Scientist: The target is the IDEAL domain-containing protein from Bacillus infantis: MTINHAGSLKKEYFISYMNLLMKAFECSVDEAKERTFERLFRLNENEMGKETFAQFHLAYQELLKRSKES

The starting nanobody, numbered sequentially along its chain, is: QVQLQESGGGLVQPGGSLRLSCAASGTTLKNSYLGWYRQAPGKERELVASISNLDPTIYAESVEGRFTISRDNVKNTLYLQMNSLKPEDTAMYYCRDYDTGSWGQGTQVTVSS

Structure prediction before any mutation:
């Protein structure tokens, strides 16, 4: 386990967070993405820096791909 | 058989604290997605807090800053630390393992003025 600052979050963190949202609220990948953007990024893709937003986007793309293959 | 057993509920005055426990058997909580829910009489069950397999957590707005969800992998137990309790927190509290779909039977929390 690695302790990460908010500004250093990686793709795996966002996958876990969005999975949690989907399970806890029984919502879609797209809704989980919107909730994550609102809650963690405060509706601003620069809130946590460009690299963190890129990791979040990669996590969304992976979860979206998984949902289409199920 | 997967079983979840809540404990730690009770009667407490406003401003007080309680720590709820959810002991698991028949499964390990180490890599599980888990949550606490509550249901007051006449109301729908609502999410209180949840924790992912990697420690991200989510809290309902009404409890954020007052409640803390945590997991002890050695004891195979999920916790909810409840501080600054209010009458509105009165409810039956349930734990859930999202991966198995299992629910506990609940523990009552009563915050009386």
């Amino acid at each position: 386990m690695t302790i990460n600052h908010a500004g250093s979050l990686k793709k795996e963190y966002f996958i876990s967070y969005m999975n949690l949202l989907m399970k806890a609220f029984e919502c879609s990948v797209d809704e989980a993405k919107e909730r994550t953007f609102e809650r963690l990024f405060r509706l601003n893709e620069n809130e946590m820096g460009k690299e963190t937003f890129a990791q979040f986007h990669l996590a969304y793309q992976e979860l979206l791909k998984r949902s289409k293959e199920s | 058989q997967v079983q979840l057993q809540e404990s730690g509920g009770g009667l407490v005055q406003p401003g007080g604290s309680l720590r709820l426990s959810c002991a698991a058997s028949g499964t390990t909580l180490k890599n599980s997605y888990l949550g606490w829910y509550r249901q007051a009489p006449g109301k729908e069950r609502e999410l209180v807090a949840s924790i992912s397999n990697l420690d991200p957590t989510i809290y309902a707005e009404s409890v954020e800053g007052r409640f803390t969800i945590s997991r002890d992998n050695v004891k195979n137990t999920l916790y909810l630390q409840m501080n600054s309790l209010k009458p509105e927190d009165t409810a039956m509290y349930y734990c859930r393992d999202y991966d198995t779909g299992s629910w506990g039977q609940g523990t009552q929390v009563t915050v009386s003025s």

Colleague: All structures and rankings here come from computation, and none reflects a measured affinity.

Scientist: What does the binder replacement Y98W do in the first round?

Colleague: It ranks far lower. Y98, in CDR3, rests against target K23 and A24, whereas the tryptophan variant has no reliable pose. The larger ring may be hard to accommodate in this sequence, so tyrosine stays.

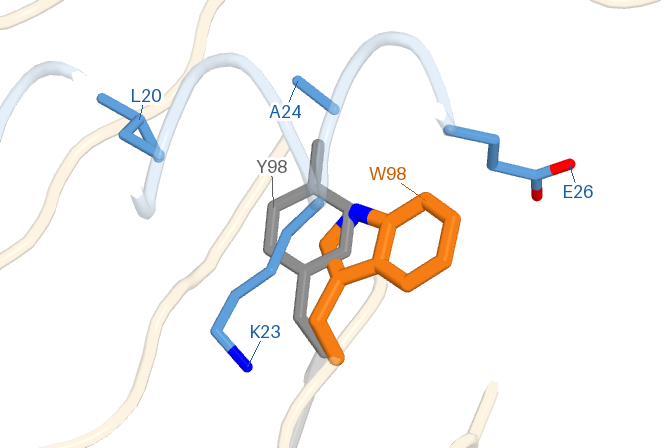
Y98W overlaid on the parent's pose near target L20, K23, A24 and E26, with the old side chain gray, the new orange and target residues blue. In every panel, a dashed line is a polar contact in that particular model; the text goes by what most predictions agree on, which may be fewer bonds.

Scientist: What about I58L, in CDR2?

Colleague: The ranking holds about level. Isoleucine lies against target Y17, L20, L21 and F25, and leucine keeps all but F25. These equally sized hydrophobic side chains seem to suit the patch similarly. The parent sequence is unchanged.

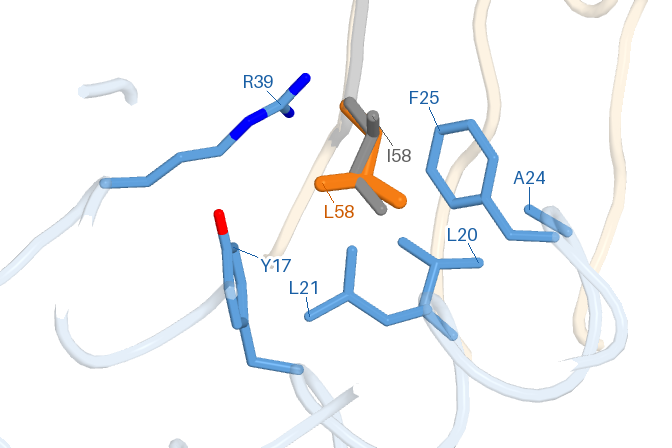
I58L beside target Y17, L20, L21 and F25.

Scientist: And P56L, in the same loop?

Colleague: That ranks higher and becomes the parent sequence. Proline touches target Y13 and Y17, and leucine keeps both while adding S16. Its longer nonpolar side chain probably covers this face of the helix more fully.

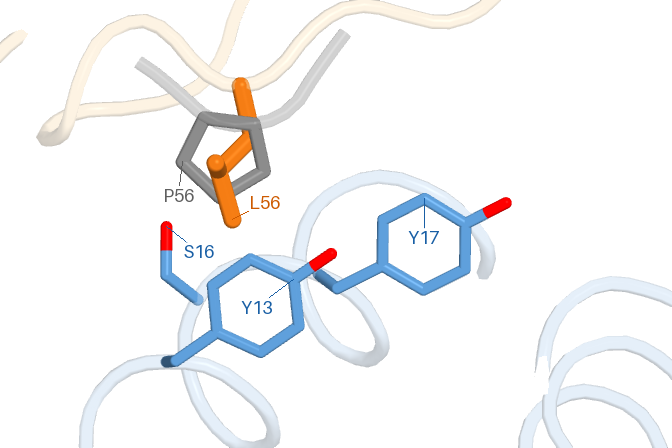
P56L with target Y13, S16 and Y17.

Scientist: How do S50L, I51W and L56V fare together?

Colleague: They rank far lower and are dropped. L50 adds target A24 to its L20 contact, position 51 still only grazes L20, and V56 trades S16 for L20. Binder Y59 gains a backbone hydrogen bond to target R39. However, the binder loses N53's hydrogen bond to S16, I58's contact with F25 and R96's salt bridge to E26. This suggests a shifted fit, though no single replacement can be blamed.

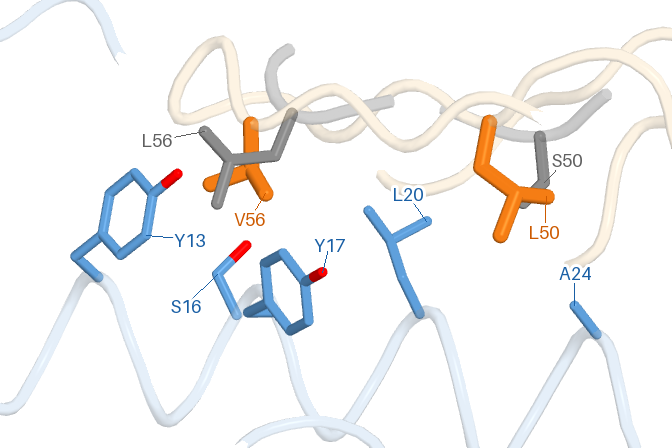
L56V and S50L among target Y13, S16, Y17, L20 and A24.

Scientist: What happens with S50L, L56P and Y98N?

Colleague: This round ranks far lower too. In the parent sequence, S50 meets target L20, L56 covers Y13, S16 and Y17, and Y98 meets K23 and A24. The variant cannot be placed confidently. Restoring proline undoes an earlier gain, but each replacement's share is unknown.

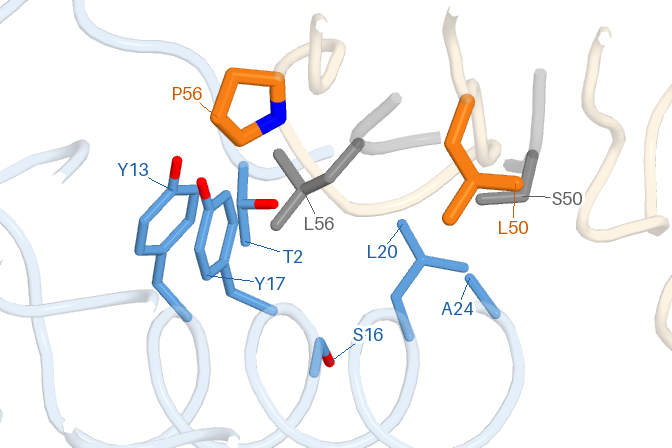
L56P and S50L near target Y13, S16, Y17, L20 and A24.

Scientist: What does L54N do in CDR2?

Colleague: It ranks lower, so leucine stays. L54 sits against target S16, which the polar asparagine only brushes. Hydrogen bonds from binder Y33 to target N19 and binder S52 to S16 also disappear, so leucine may help hold its neighbours in place.

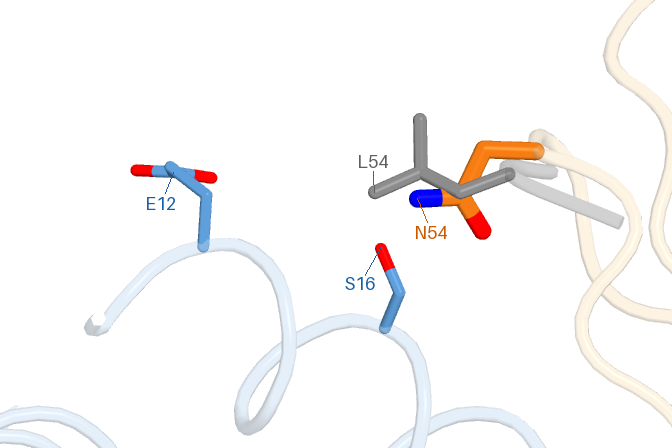
L54N beside target E12 and S16.

Scientist: And L56I, I58L and Y98W combined?

Colleague: The combination ranks higher, and all three enter the parent sequence. I56 retains target Y13, S16 and Y17. Position 58 keeps L20 and L21 and exchanges F25 for Y17, while W98 keeps K23 but leaves A24. Binder Y37 loses its hydrogen bond to the A24 backbone, L47 loses F25, and S50 loosens from L20.

The contacts don't explain the gain, and no one replacement earns the credit. Since Y98W alone ranks far lower in the starting sequence, its effect apparently depends on the surrounding residues.

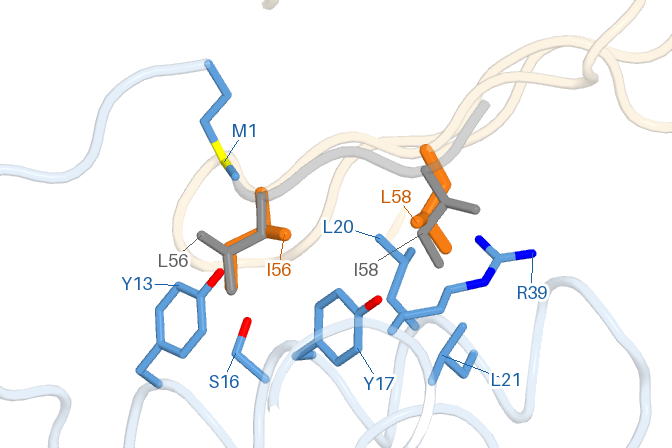
L56I and I58L with target Y13, S16, Y17, L20 and L21.

Scientist: What about Y33F, in CDR1?

Colleague: It ranks about the same, and the parent sequence keeps tyrosine. Phenylalanine lacks the hydroxyl that hydrogen-bonds to target N19, but its ring still lies against N19, L20 and K23. That bond appears dispensable.

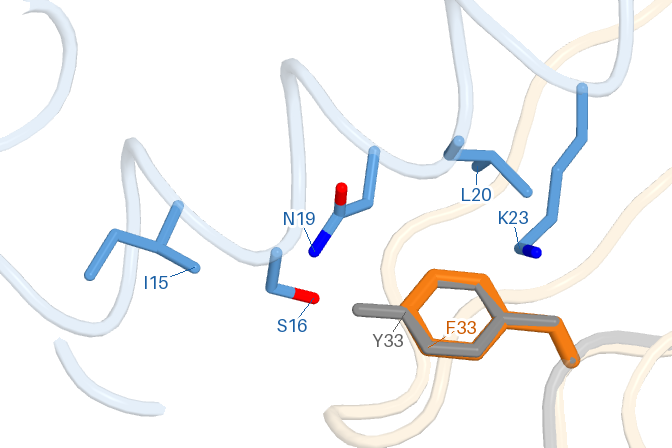
Y33F beside target N19, L20 and K23.

Scientist: How does a round with S50N, I56T and L58K turn out?

Colleague: Far lower in rank, with no dependable pose. In the parent sequence, S50 skims target L20 and A24, I56 covers Y13, S16 and Y17, and L58 covers Y17, L20 and L21. Polar and charged groups plausibly suit this largely hydrophobic surface poorly, though their separate effects are unresolved.

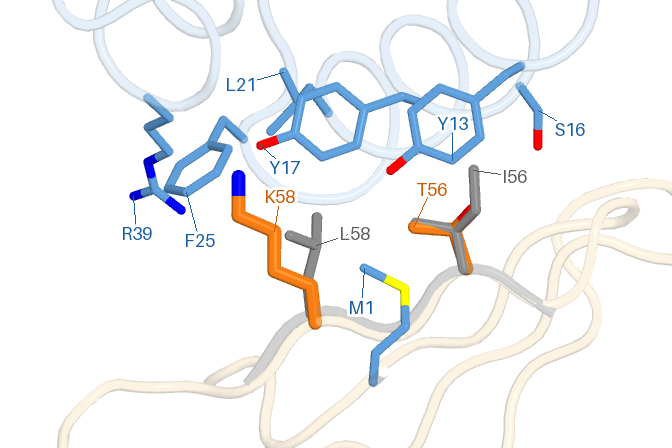
L58K and I56T overlaid on the parent's pose near target Y13, S16, Y17 and L21.

Scientist: And I56T by itself?

Colleague: Threonine ranks lower. It holds on to target Y17 but loses Y13 and S16. It branches like isoleucine but is shorter and more polar, so branching alone seems insufficient.

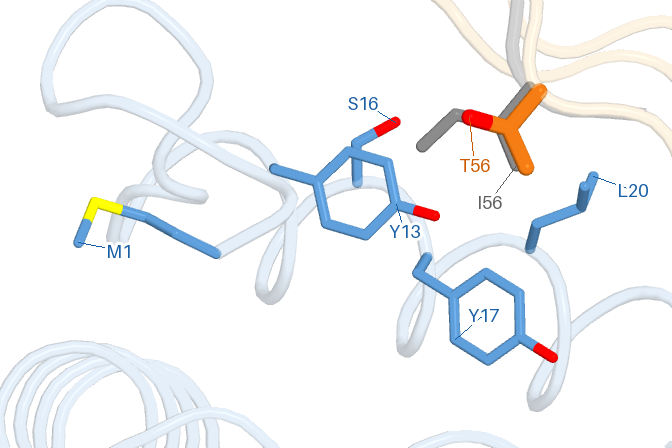
I56T with target Y13, S16 and Y17.

Scientist: What does S50D do, at the start of CDR2?

Colleague: The design ranks far lower. Serine makes only glancing contact with target L20 and A24, yet with aspartate no convincing pose emerges. A likely reason is that this tight, nonpolar spot accommodates neither extra bulk nor a buried charge.

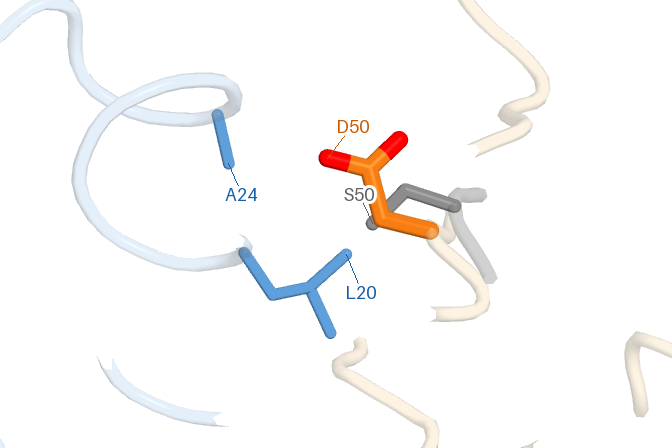
S50D near target L20 and A24.

Scientist: How about I56G?

Colleague: It ranks lower than the parent sequence. Glycine gives up isoleucine's contacts with target Y13, S16 and Y17 and merely grazes L20. As with threonine, the cost probably comes from lost nonpolar packing.

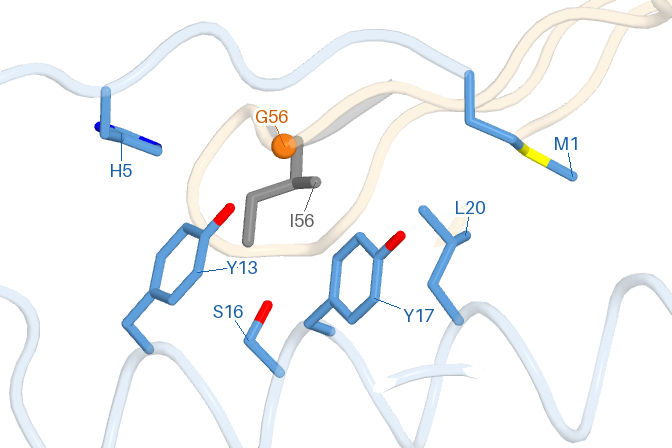
I56G among target Y13, S16, Y17 and L20.

Scientist: And Y33S?

Colleague: Serine ranks lower. It still touches target K23 but loses tyrosine's packing against N19 and L20, along with the N19 hydrogen bond. Since phenylalanine holds level without that bond, the ring looks like the important part.

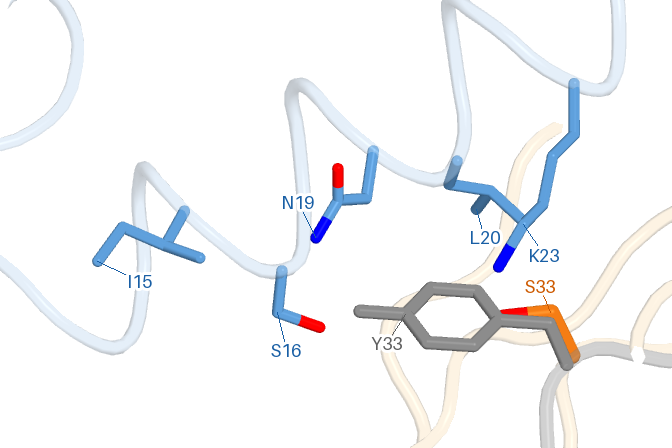
Y33S beside target N19, L20 and K23.

Scientist: What comes of I51L, S52K and L58A?

Colleague: Together they rank far lower, and their placement is uncertain. In the parent sequence, I51 hardly reaches target L20, S52 hydrogen-bonds to S16 and touches L20, and L58 meets Y17, L20 and L21. Lysine could crowd the helix and alanine could leave a gap, but neither is isolated here.

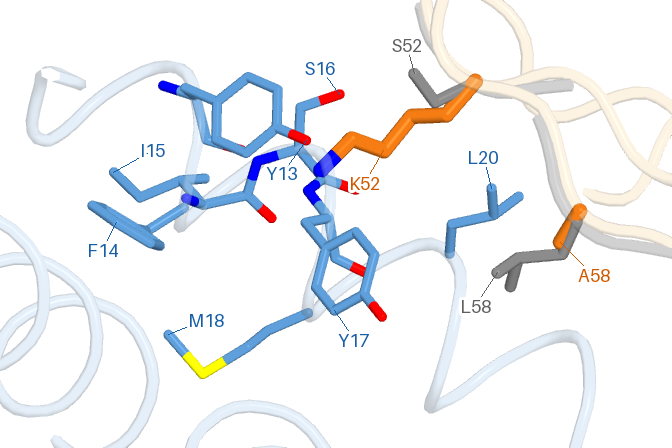
L58A and S52K overlaid on the parent's pose near target S16, Y17 and L20.

Scientist: What about S52D, I56G and L58I?

Colleague: That set ranks far lower. D52 touches target S16 and L20 without serine's hydrogen bond, G56 again only skims L20, and I58 keeps leucine's partners. New contacts, from binder L47 to target F25 and from binder S50 and W98 to L20, don't compensate. The drop exceeds that of I56G alone, so aspartate may add a penalty, although L58I could contribute.

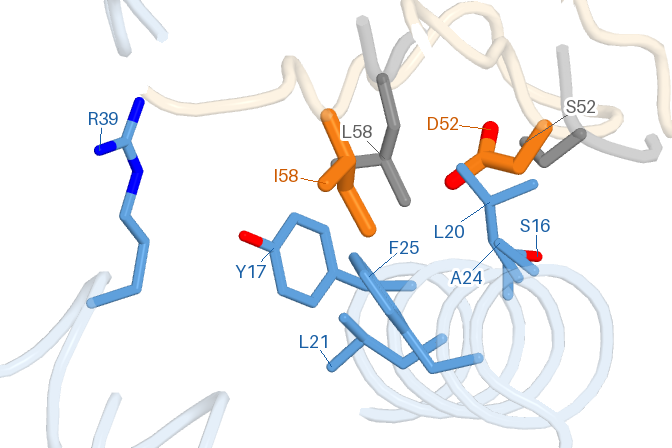
L58I and S52D with target S16, Y17, L20 and L21.

Scientist: And Y33H, S50W and L54F?

Colleague: They rank far lower, yielding no trustworthy pose. The parent sequence has Y33 against target N19, L20 and K23, S50 just reaching L20 and A24, and L54 against S16. Tryptophan may overfill position 50, but the other replacements could also matter.

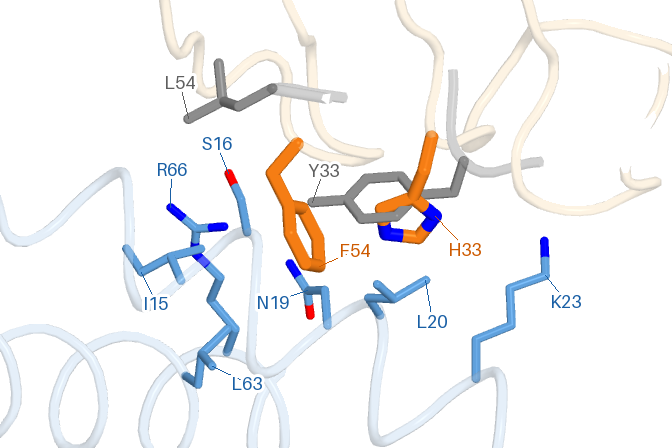
Y33H and L54F near target S16, N19, L20 and K23.

Scientist: Which design is best overall?

Colleague: The one from round seven, carrying P56I, I58L and Y98W relative to the start. It ranks far higher than the starting nanobody, with moderate confidence in its predicted interface: QVQLQESGGGLVQPGGSLRLSCAASGTTLKNSYLGWYRQAPGKERELVASISNLDITLYAESVEGRFTISRDNVKNTLYLQMNSLKPEDTAMYYCRDWDTGSWGQGTQVTVSS

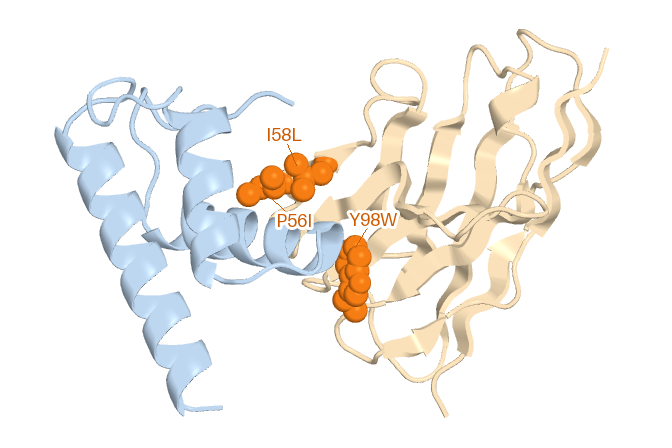
The final complex, with the target pale blue, the binder pale orange and side chains that differ from the start as orange spheres.

Scientist: What does this target want from a binder?

Colleague: The predictions favor nonpolar coverage of its helical face, largely by CDR2. That means leucine or isoleucine at binder position 56 against target Y13, S16 and Y17, and at 58 against Y17, L20 and L21. They also favor an aromatic ring at binder position 33 over target N19, L20 and K23, and leucine over asparagine at 54.

Binder S52 and N53 hydrogen-bond to target S16 and are reasonable to keep. Binder W98 meets target K23, but is favored only alongside I56 and L58.

Avoid shrinking positions 33 and 56, and be wary of charge at 50, 52 or 58, though only S50D isolates such a change. Keep binder position 50 small, since every design that replaces its serine ranks far lower.